Researcher: A tyrosine on one of the target's strands lies at the heart of this site, where the binder's first strand and first helix both reach it. The target is a pyrrolo-quinoline quinone repeat domain-containing protein from Streptomyces, and the design is a 65-residue minibinder.

Target sequence: MDAASGGRRWQRSYGRDTWPTPAVGDGTVYLGSNGWYLWAVDAATGKERWKQETGAAHQSSPTVAEDTVYIGSEDMSLRAVNAATGEERCRLHTRGKVNSPPVVADGSVYVSSQDNFLHAVHT

Starting binder: FSHERFRLRLTVTKNGFPKVEADPKPNDKSALEPVLEVAKGFQANLSPEQGAEIEKQIRAFFEKQ

Modeller: Every structure and binding effect here is computed rather than measured. The tyrosine is the target's Y110. The binder's strand pairs with the target backbone at N116, L118 and A120, while its helix covers target V103, Y110 and L118. Binder F1 sits among target residues including Y70, L78 and V109.

Researcher: Explain what E4D+F42W does to binding.

Modeller: It leaves predicted binding about the same, so the starting design remains the current lead. In the binder's opening loop, the shorter D4 still touches target V121 but loses the hydrogen bond to H119. On the helix, W42 covers target N116, F117 and L118, as phenylalanine does, so the larger ring appears to add little.

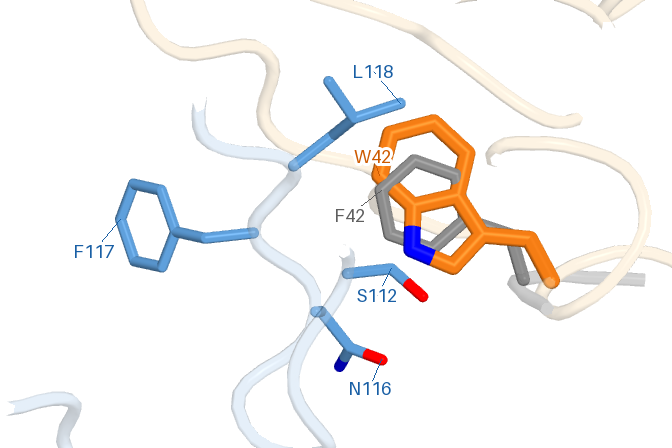
F42W beside target S112, N116, F117 and L118, with the old side chain gray, the new one orange and target residues blue. In every panel, a dashed line is a polar contact in that particular model; some don't hold up in repeat predictions, and the text doesn't count them.

Researcher: Up, down or flat: binding after E4V+V12L+V38A?

Modeller: Up, by prediction, and this mutant becomes the current lead. A38 gives up side-chain contact with target V111 and S112 but keeps its backbone hydrogen bond to S112, and binder F42 now reaches that serine. A smaller residue may let the helix settle better. V4 loses the bond to target H119, and position 12 has no steady target contact before or after. No single change can take the credit.

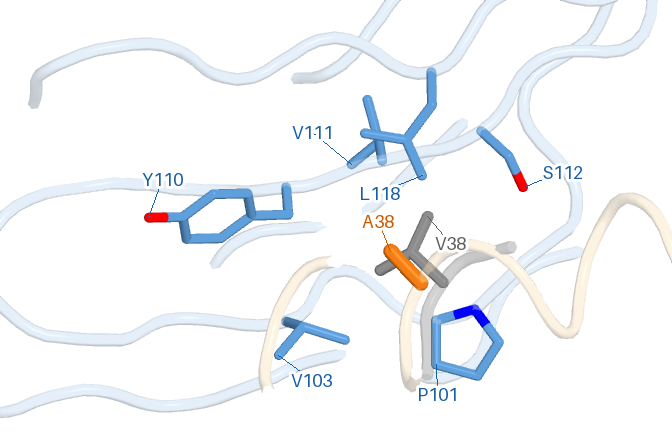
V38A among target V103, Y110, V111, S112 and L118.

Researcher: Suppose L8F+L10S+A38I is introduced. What happens?

Modeller: Binding is expected to weaken, so the lead stays. F8 and S10 preserve the strand's backbone bonds to target L118 and N116. I38 touches more of the target, adding V111 and S112, but loses the backbone bond to S112. Its branched bulk may hold the helix out of place, though the strand changes could also contribute.

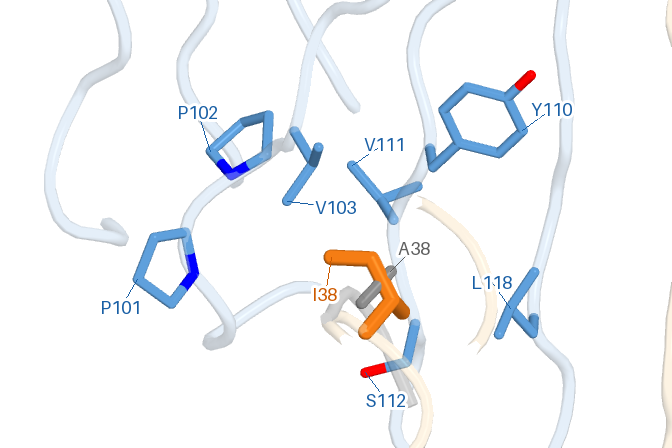
A38I with target V103, Y110, V111, S112 and L118.

Researcher: Should R5T+A39P go into the affinity-maturation round?

Modeller: No; it is predicted to undermine binding severely. The mutant has no reliable placement, so only the old contacts offer clues. Binder R5 hydrogen-bonds to target S108 and Y110, which threonine is probably too short to reach. A39 only grazes target L118, but proline lacks a backbone amide hydrogen and could disrupt the helix.

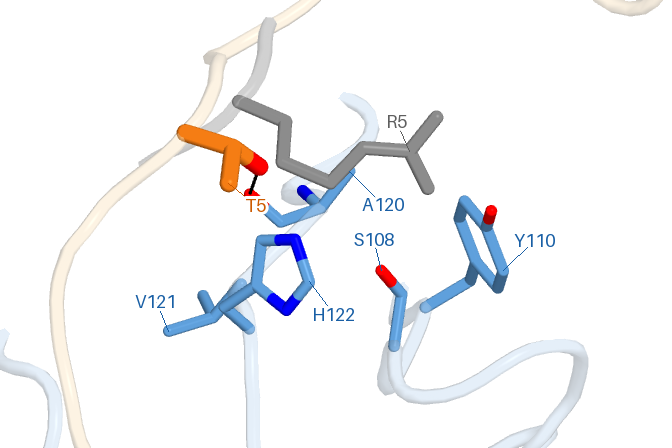
R5T near target S108, Y110, A120 and H122.

Researcher: Is the interaction likely to be reinforced by L8G+R9N+A31Y?

Modeller: No, the prediction is far weaker binding, with the bound arrangement left uncertain. In the current lead, L8 rests against target L118, R9 against F117 and A31 against Y110. Glycine may loosen the strand, asparagine offers less surface to the aromatic ring, and tyrosine may crowd the space under the helix.

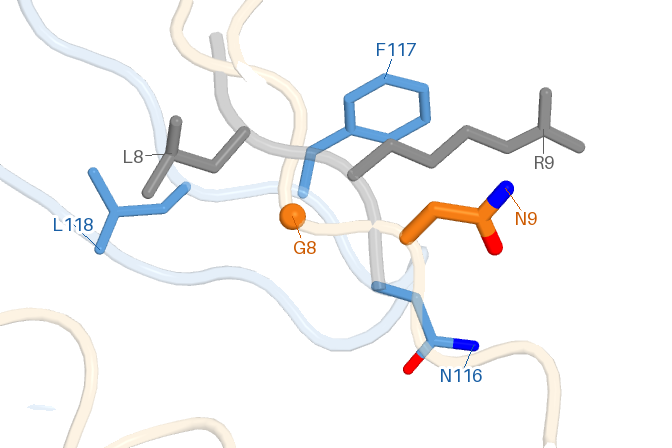
L8G+R9N laid onto the earlier design's pose, beside target N116, F117 and L118.

Researcher: What does R5N+L8W do to binding?

Modeller: It impairs predicted binding. W8 keeps leucine's backbone bond and contact with target L118. N5, however, merely brushes target A120, losing arginine's bonds to S108 and Y110, its backbone pairing with A120 and its contact with H122. That makes position 5 the likelier cause.

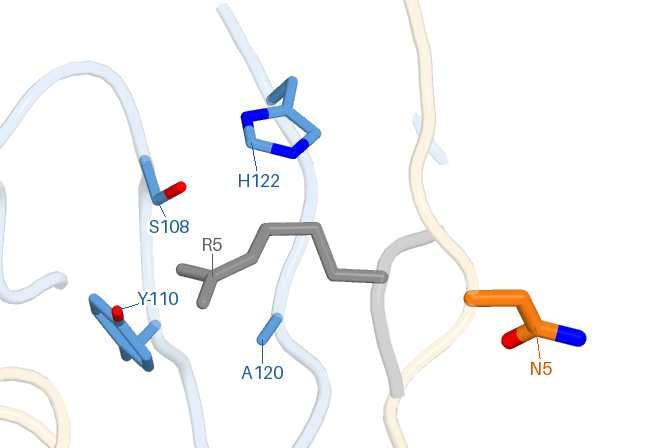
R5N beside target S108, Y110, A120 and H122.

Researcher: Is binding up, down or flat after A39D+F42W?

Modeller: Sharply down in the prediction, with no trustworthy complex to inspect. F42W is tolerated alongside E4D in the starting design, so suspicion falls on D39. It would put a negative charge close to the target's hydrophobic L118, where shedding water could be costly.

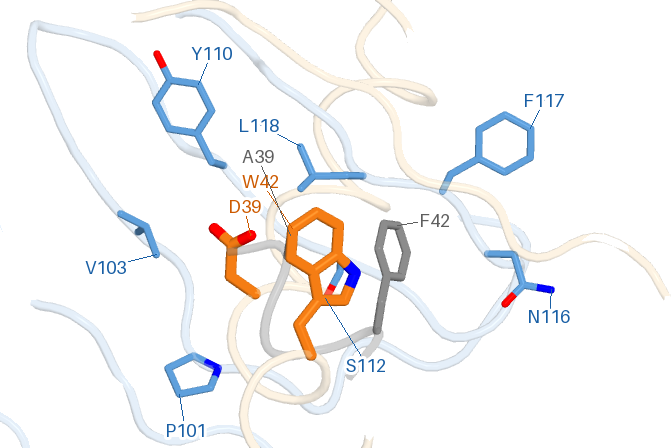
A39D+F42W laid onto the earlier design's pose, near target V103, Y110, S112, F117 and L118.

Researcher: Suppose the binder carries F6Y+V35M. What happens to binding?

Modeller: Little change is predicted, and neither is carried forward. Y6 keeps the strand's backbone bond and contact with target A120, and its hydroxyl finds no target partner. On the helix, M35 meets target Y110 and L118 just as valine does, suggesting that either hydrophobic side chain serves.

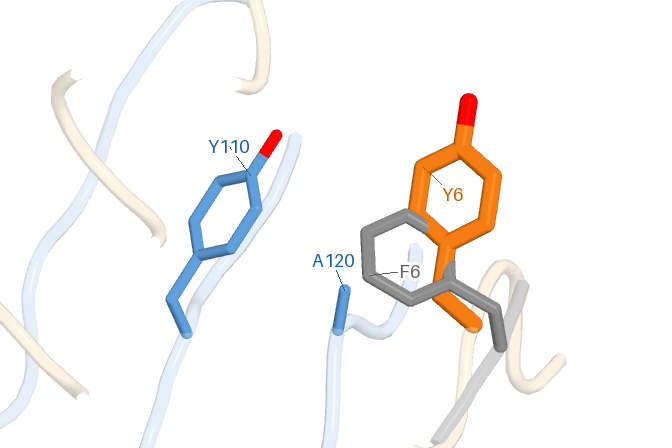
F6Y next to target Y110 and A120.

Researcher: Does R5L+L8V+F42S belong in the affinity-maturation round?

Modeller: No; modelled binding weakens. L5 keeps the backbone pairing with target A120 but cannot hydrogen-bond through its side chain to S108 or Y110. V8 loses side-chain contact with target L118. S42 only skims target S112, leaving N116, F117 and L118 without the ring that covers them in the lead. Binder S2 gains bonds to target H122 while H3 loses one, which apparently does not compensate.

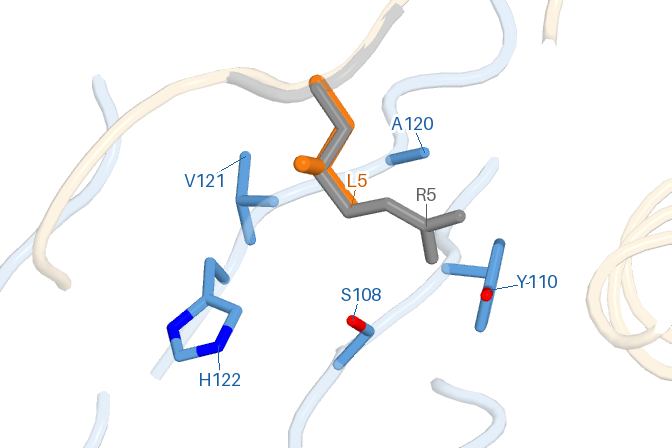
R5L with target S108, Y110, A120, V121 and H122.

Researcher: Is V4L+E37W likely to reinforce the interaction?

Modeller: No, it is predicted to stay much as it is, and the lead is unchanged. L4 makes fuller contact with target V121 than valine does, and W37 on the helix leans on target V103, as glutamate does. Extra hydrophobic surface at these positions seems to bring little.

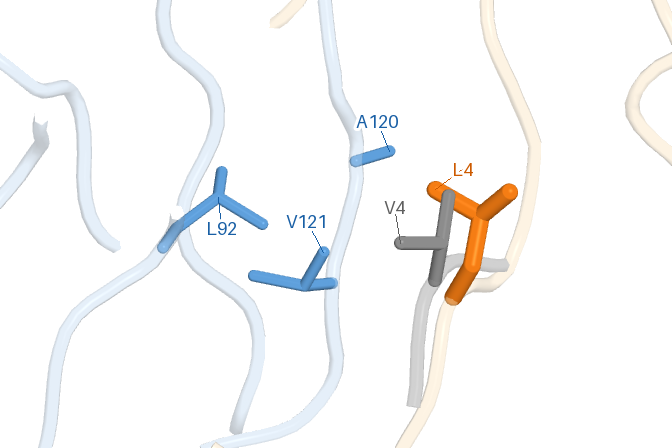
V4L near target L92, A120 and V121.

Researcher: Explain the effect of R5K+F42W.

Modeller: Computed binding is essentially unchanged, so the current lead stands. K5 retains the bonds to target S108 and A120 but not Y110, suggesting that another long, positive hydrogen-bond donor can stand in for arginine. W42 adds a bond to the backbone of target F117, while binder H3 loses one to H122, so gains and losses may also be cancelling.

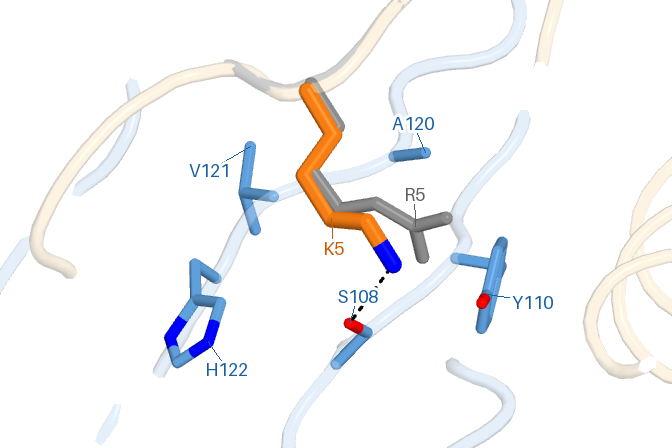
R5K beside target S108, Y110, A120 and H122.

Researcher: Up, down or flat with A31S+A38I?

Modeller: Down, according to the prediction. S31 gains a hydrogen bond to target Y110, but I38 again trades the backbone bond to target S112 for wider contact, and binder H3 loses a bond to H122. The recurrence with a different accompanying change strengthens the suspicion that isoleucine is too bulky here.

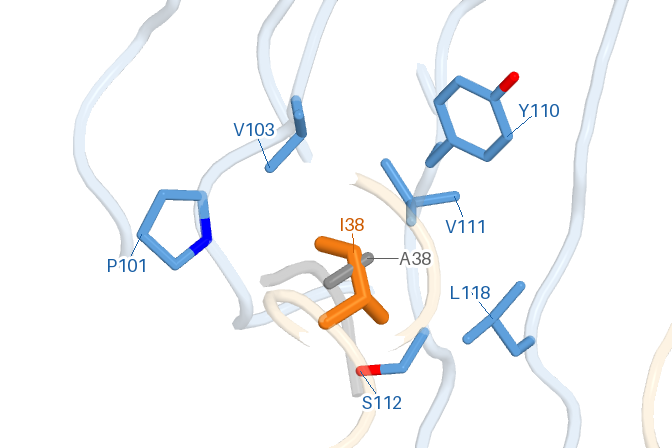
A38I among target P101, V103, Y110, S112 and L118.

Researcher: Suppose F1L+H3F is introduced. How does binding respond?

Modeller: It is expected to improve, and this becomes the current lead. L1 occupies the same largely hydrophobic target pocket of Y70, L78, C90, R91, L92, V109 and V121, losing only A80. F3 gives up histidine's side-chain bond to target H122 but keeps the backbone pairing and still lies against it. Leucine may fit more comfortably, or the phenyl ring may suit H122; the contacts alone do not explain the gain.

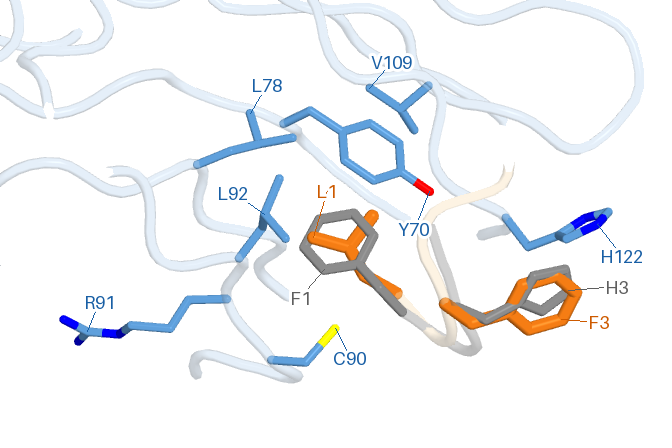
F1L+H3F with target Y70, L78, L92, V109 and H122.

Researcher: Should L1W+F3Y+R5I go into affinity maturation?

Modeller: No; it is predicted to reduce binding. W1 reaches target A80 again, Y3 keeps the contacts with target H122, and binder S2 gains a bond to the backbone of T123. But I5 loses the bonds to target S108 and Y110, as leucine does. That is a plausible cause, although tryptophan might also strain the pocket.

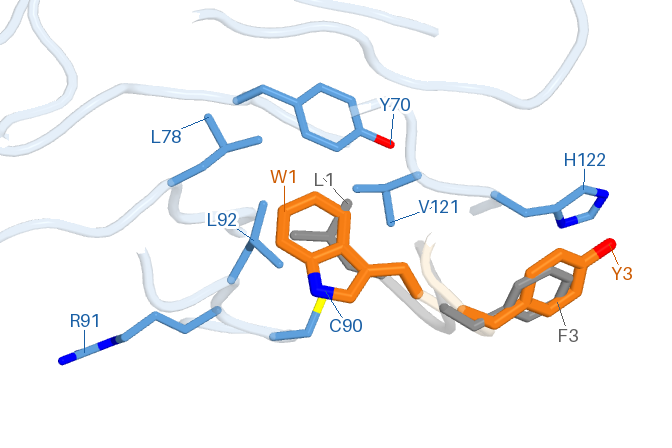
L1W+F3Y near target Y70, L78, L92, V121 and H122.

Researcher: Is the interaction likely to be reinforced by L10F+F42Q?

Modeller: Yes, it is predicted to strengthen, making this the current lead. F10 keeps the backbone bond to target N116 and adds contact with L118. Q42 leaves L118 and instead hydrogen-bonds to target S112 and the backbones of S113 and F117. The changes may be complementary, with the strand's new ring covering the leucine while the helix's amide satisfies nearby polar groups.

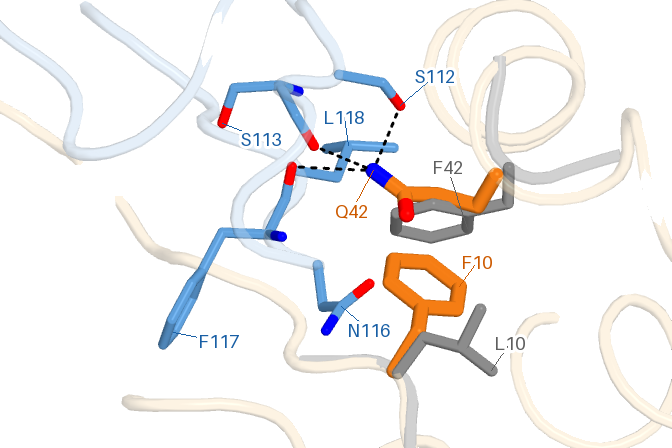
L10F+F42Q beside target S112, S113, N116, F117 and L118.

Researcher: Explain what F10A+Q42F does.

Modeller: It impairs modelled binding, so the lead stays. A10 holds the backbone bond to target N116 but no longer reaches L118. Binder F42 and V35 both regain contact with that leucine, while glutamine's hydrogen bonds disappear. Covering L118 therefore seems insufficient by itself, though losing the ring at 10 and the amide at 42 cannot be told apart.

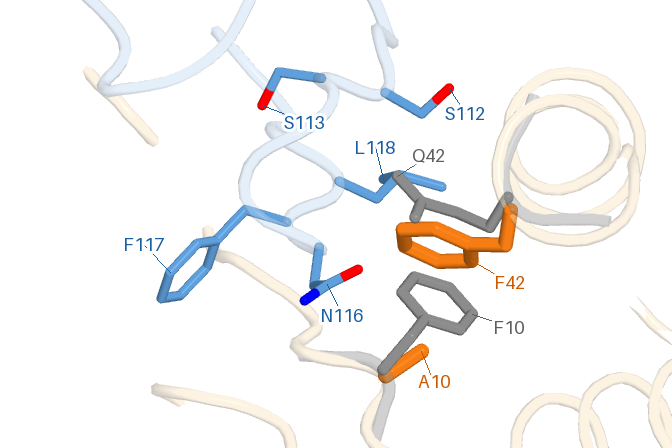
F10A+Q42F with target S112, S113, N116, F117 and L118.

Researcher: Up, down or flat after F6M+R9A+A31L?

Modeller: Down, as computed, so these are not kept. The partners stay the same: M6 meets target A120, A9 meets F117 and L31 meets Y110. Elsewhere, binder L8 gains contact with target L118 and F10 with F117, while L1 loses V109 and R5 loses its bond to Y110. The binder may shift a little, but the cause is unclear, since the R5K mutant also lacks that bond and holds level.

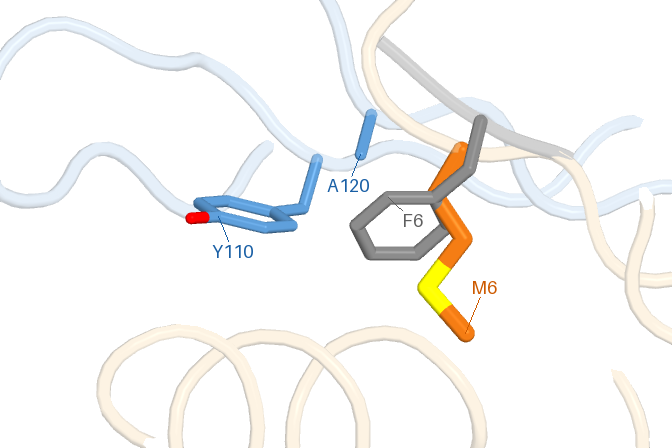
F6M beside target Y110 and A120.

Researcher: Which design is best overall?

Modeller: The one carrying F1L+H3F+E4V+L10F+V12L+V38A+F42Q. It is predicted to bind far better than the starting design, with a confidently modelled interface.

Final binder: LSFVRFRLRFTLTKNGFPKVEADPKPNDKSALEPVLEAAKGQQANLSPEQGAEIEKQIRAFFEKQ

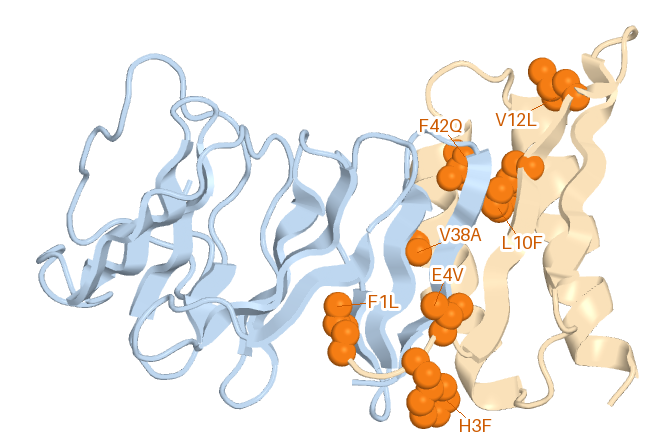
The whole final complex, with the target pale blue, the binder pale orange and side chains that differ from the start as orange spheres.

Researcher: What does this target want from a binder?

Modeller: The changes come in groups, so each preference is an inference. The predictions favor a loop and strand whose backbone pairs along target N116 to H122, with a helix lying across Y110 and L118. In the binder's loop, they favor leucine at 1 for the hydrophobic pocket, together with phenylalanine at 3 against target H122. On the strand, they favor a long, positive donor at 5, arginine or lysine, to reach target S108, and an aromatic ring at 10 over L118. On the helix, they favor a small alanine at 38 and glutamine at 42, both bonding to target S112.

They are fairly indifferent to the changes tried at binder positions 35 and 37. They disfavor mutants with short or purely hydrophobic side chains at 5, small ones at 10 or isoleucine at 38, and most strongly those carrying glycine at 8 in the strand, or proline or aspartate at 39 in the helix.